The target is a bacterial DUF6538 domain-containing protein.

Target sequence: MGIMIKPTKDRNGTYYIRKAVPQELRPAIGKGELKRSLETKDLEQAKLKAPAALAEINAIIQNARAERTVTQDDTEVIASVWMTRILQQPELIKARYVQKYDEGYSLTADNGQLSECLRKCERADEADFRLVTQLMQSELEEALRWTPAVLTPAWRQKLAWRLAEHRLSTAEMYILDELPSYAAIIQ

Starting binder sequence: SELKEFFEKLLKMDDETQREMLKEMYEVMKKQGEKKGDKELLKRVEFIKNLDLRSGILYALLIFMHQVKKGDKELAEDFVKVVKEFAKRN

All structures and binding changes here come from a computational model assessing predicted interfaces, not from measurement.

Problem: How does the starting binder respond to R19V together with L58D?

Solution: The predicted effect is strongly negative, and the mutant has no reliable docked position. R19V removes a positive charge close to target R119. L58D puts a carboxylate where leucine, on helix 4, packs against target L107, I175 and L176. Burying that charge is the likelier problem, though neither substitution is tested alone.

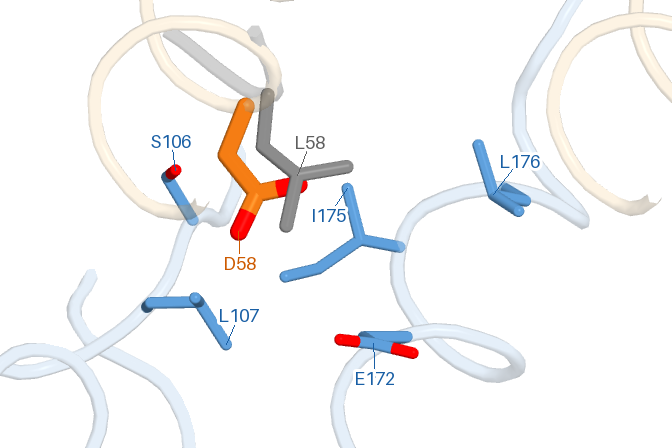
L58D laid onto the parent's pose near target L107, E172, I175 and L176, with the old side chain gray, the new one orange and target residues blue. Dashes in these pictures mark polar contacts in a single prediction; some don't hold up in repeat predictions, and the text doesn't count them.

Problem: What does S1N do at the binder's N-terminus?

Solution: It has a positive predicted effect and is carried forward. Like serine, asparagine hydrogen-bonds to the backbone of target L179 and P180. Elsewhere, binder D15 gains packing on target R119 and binder L58 on target E172, while binder E2 loses its hydrogen bond to the target's Y182 backbone. These small shifts do not clearly explain the gain.

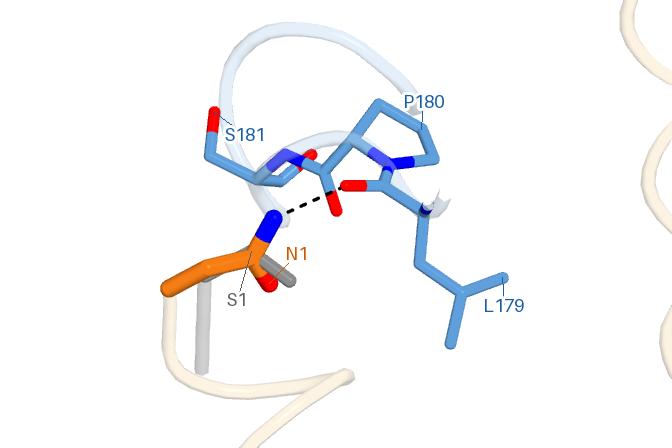
S1N beside target L179, P180 and S181.

Problem: What follows from V80I, on helix 5?

Solution: The predicted effect is neutral, so the parent stays. Isoleucine packs against target Y182 and I185, just as valine does. Binder V68 also reaches I185, and binder E2 regains its backbone hydrogen bond, to no net benefit. Either branched hydrophobic residue seems to suit this patch.

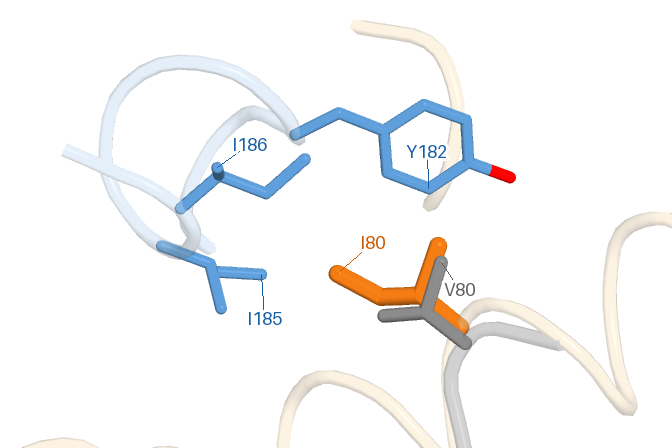
V80I with target Y182, I185 and I186.

Problem: How does R54D, on helix 4, fare?

Solution: The predicted effect is sharply negative, with no dependable model of the complex. The parent's arginine lies against target L168 and E172 and forms a salt bridge with E172. Aspartate is probably too short to replace that packing, and would face the glutamate with a like charge.

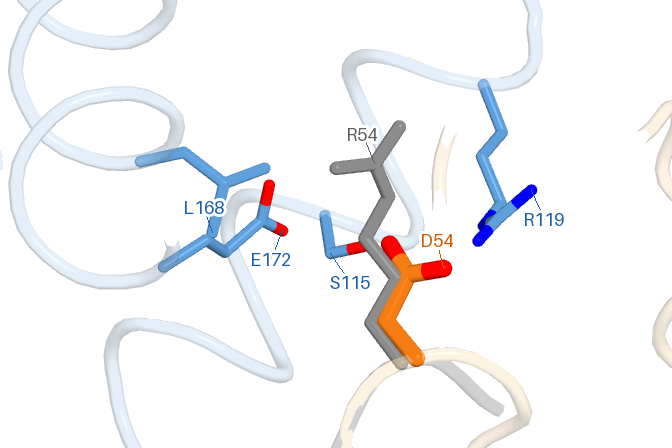
R54D superimposed on the parent's pose, near target S115, R119, L168 and E172.

Problem: What happens with V80D?

Solution: This mutant shows a negative predicted effect. Aspartate still touches target Y182 and adds a hydrogen bond to it, but loses valine's contact with target I185. Binder F64 also leaves I185 and binder K84 leaves Y182, while binder M65 and V68 move onto I185. The hydrogen bond apparently cannot repay the cost of placing a charge on a hydrophobic patch.

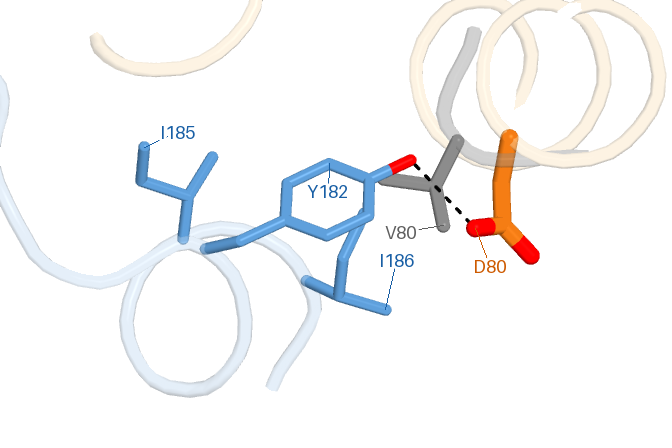
V80D next to target Y182, I185 and I186.

Problem: What is the result of D52G, in the loop before helix 4?

Solution: A large negative effect is predicted, and the binder's placement becomes uncertain. D52 rests against target G112 and E116, despite sharing the latter's charge. Glycine removes that repulsion, but also the side-chain packing. It may loosen the loop too, since an aspartate just before a helix often stabilizes the first turn.

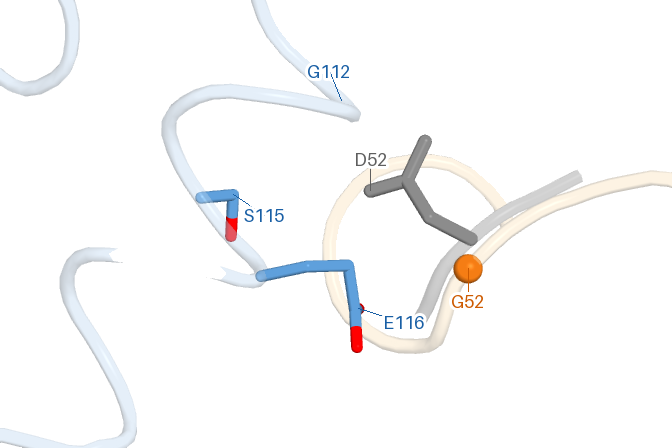
D52G overlaid on the parent's pose, by target G112, S115 and E116.

Problem: How does the binder take E2R, on helix 1?

Solution: The predicted effect is heavily negative, leaving no trustworthy binding mode. E2 packs against target Y182 and has no salt bridge to the target, so its contacts do not explain so large a loss. One possibility is that a positive charge suits the start of a helix less well than a negative one.

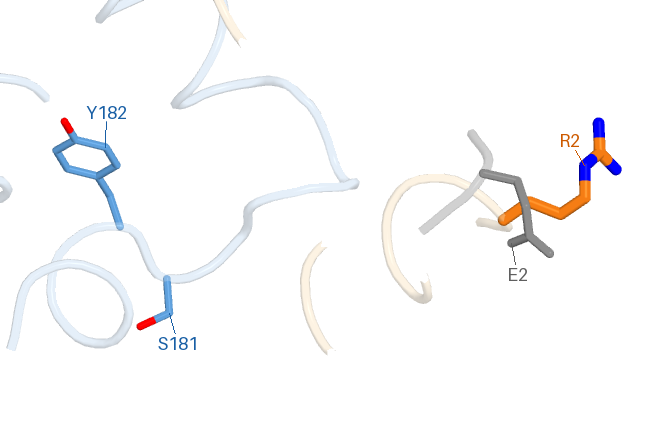
E2R alongside target S181 and Y182.

Problem: What does L61D do on helix 4?

Solution: Its predicted effect is strongly negative, and the model cannot place the mutant with confidence. The parent's leucine meets target L179, which binder L3 and M65 also touch. Aspartate would have to shed water to enter this hydrophobic cluster, probably with no partner to compensate.

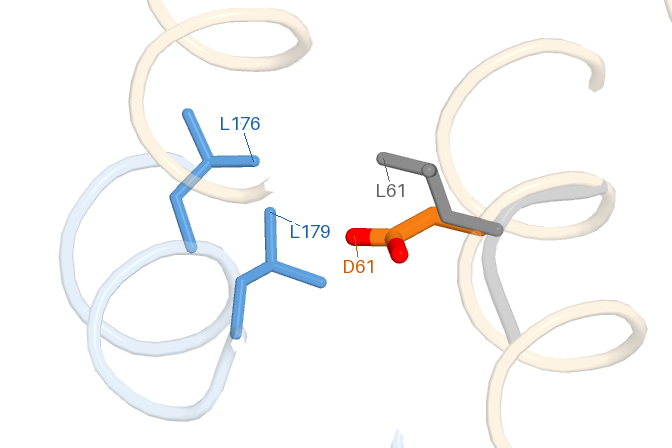
L61D mapped onto the parent's pose, near target L176 and L179.

Problem: What comes of L58H, also on helix 4?

Solution: The predicted effect is strongly positive, and this mutant becomes the parent. Histidine keeps leucine's packing against target L107, E172, I175 and L176 and adds a hydrogen bond to E172. Binder D52 gains a hydrogen bond to target S115, although binder E8, R44 and Y59 lose some packing.

The site is hydrophobic with an acidic edge, and a ring that can both pack and donate a hydrogen bond plausibly serves both parts. The aspartate tried earlier would be expected to suit neither.

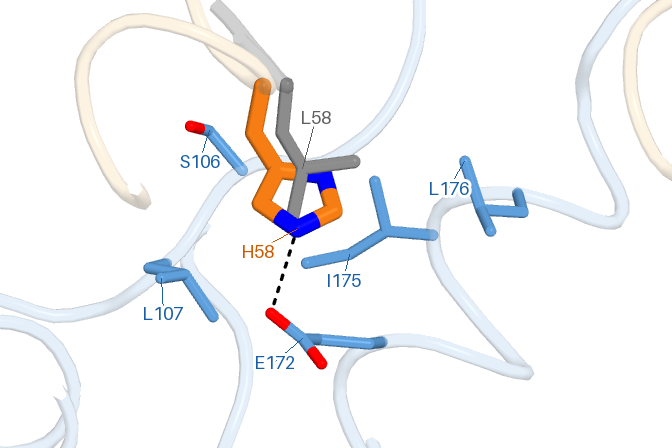
L58H among target S106, L107, E172, I175 and L176.

Problem: How does F64Q, further along that helix, compare with the parent?

Solution: The predicted effect is severely negative, with no convincing docked arrangement. F64 packs against target I185. Glutamine replaces a broad hydrophobic ring with a flexible polar side chain, which likely covers the isoleucine poorly and may also weaken the binder's own packing.

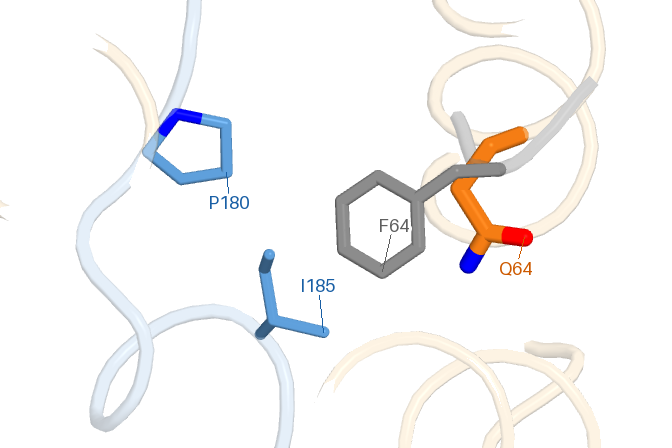
F64Q near target P180 and I185.

Problem: What does V80I do in the parent that carries H58?

Solution: Again the predicted effect is negligible, and valine is retained. Isoleucine keeps the contacts with target Y182 and I185 and extends to I186, while binder V68 picks up I185. Touching more of the target does not necessarily improve a design.

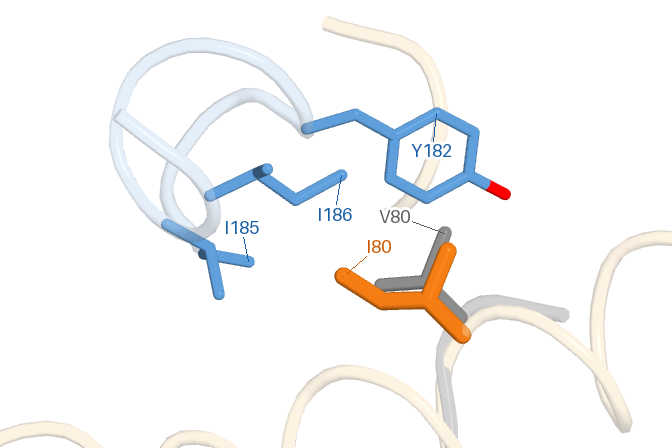
V80I against target Y182, I185 and I186.

Problem: What happens when L3I is paired with K73R?

Solution: Together they have a large negative predicted effect, and no reliable complex emerges. L3, on helix 1, packs against target L179 and Y182. K73, on helix 5, hydrogen-bonds to the backbone of target I186 and Q187. Both substitutions keep the chemical class but alter the shape, which could disturb either fit. Their effects cannot be separated.

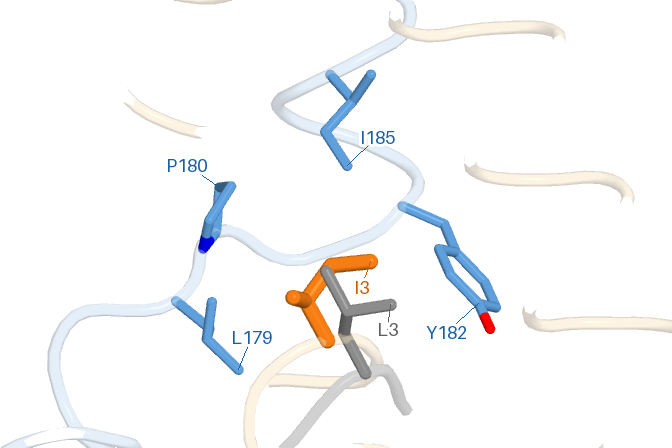
L3I placed on the parent's pose, with target L179, P180, Y182 and I185.

Problem: How does V28F combined with V80I perform?

Solution: The predicted effect is positive, and both substitutions pass into the parent. Position 28, on helix 2, has no consistent contact with the target as either valine or phenylalanine. I80 keeps valine's contacts with target Y182 and I185. Elsewhere, binder E8 regains target M173 and binder M65 gains target E103.

Since V80I alone is neutral in the same parent, F28 seems to matter, either by itself or together with I80. It may act through the binder's internal packing, but the contacts do not establish this.

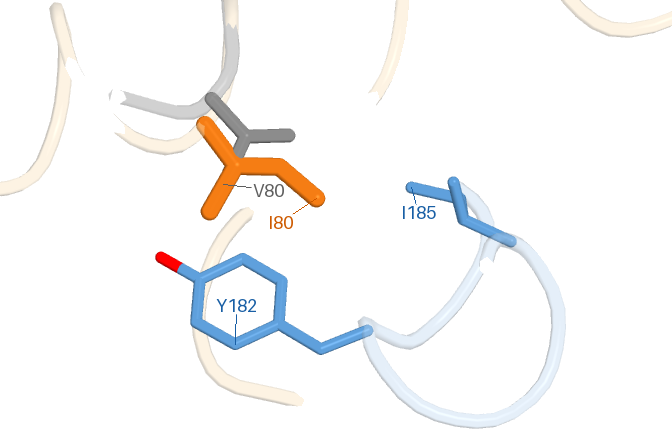
V80I beside target Y182 and I185.

Problem: What is the outcome of E2I with I80L?

Solution: The predicted effect is steeply negative, and the binding mode is left in doubt. In the parent, E2 and I80 both touch target Y182, and I80 also touches I185. Losing the glutamate may be the cause, as with E2R, but leucine's different branching could also spoil the fit at position 80.

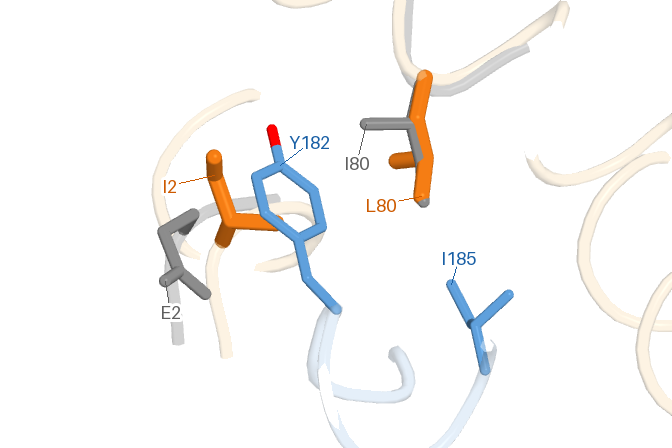
I80L and E2I laid over the parent's pose, near target Y182 and I185.

Problem: What does L11F do on helix 1?

Solution: Its predicted effect is negative, so leucine stays. Phenylalanine keeps the contact with target E172 and also reaches L176. Binder R54 gains packing on target L107, while binder N1 loses it on target S181. The contacts give no clear cause, though the ring may crowd the area around E172, where binder R54 and H58 also sit.

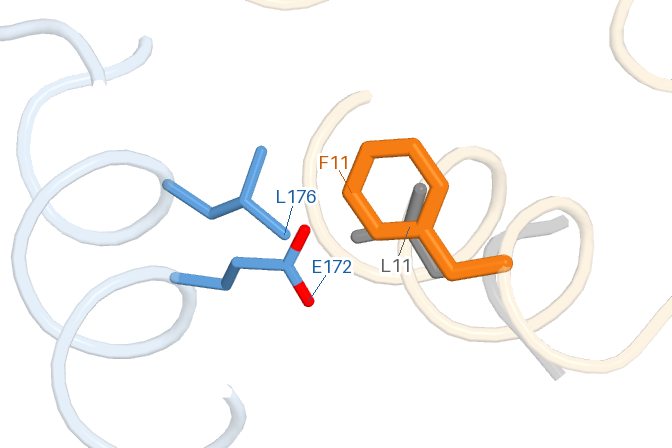
L11F next to target E172 and L176.

The best design overall carries S1N, V28F, L58H and V80I. Its modelled interface is confident, and its predicted binding is much better than that of the starting binder.

Final binder sequence: NELKEFFEKLLKMDDETQREMLKEMYEFMKKQGEKKGDKELLKRVEFIKNLDLRSGIHYALLIFMHQVKKGDKELAEDFIKVVKEFAKRN

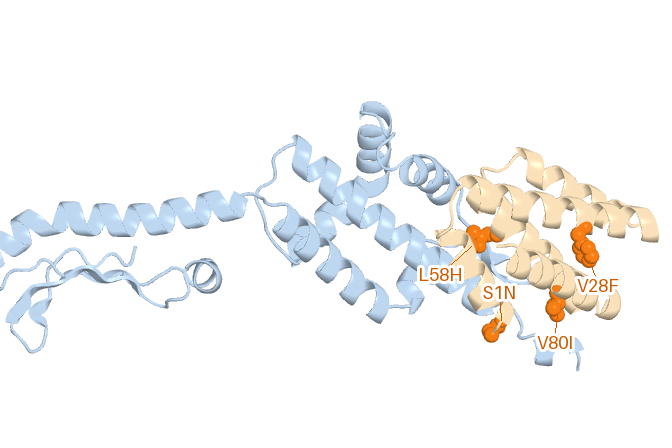
The whole final complex, with the target pale blue, the binder pale orange and the side chains that differ from the start as orange spheres.

The predictions favor a binder that covers the target's hydrophobic stretch from I175 to I185 and supplies polar partners for target E172. On the binder, that means histidine at 58 to pack and hydrogen-bond, arginine at 54 for the salt bridge, and hydrophobic side chains at the other key positions: leucine at 61, phenylalanine at 64, and valine or isoleucine at 80. They also favor asparagine at 1, glutamate at 2, aspartate at 52 and, away from the interface, phenylalanine at 28 in combination with I80. L3 and K73 are best kept, although they are only tested together.

The predictions disfavor aspartate on the hydrophobic patches or facing target E172, glutamine at 64, glycine at 52, arginine at 2 and the bulkier phenylalanine at 11.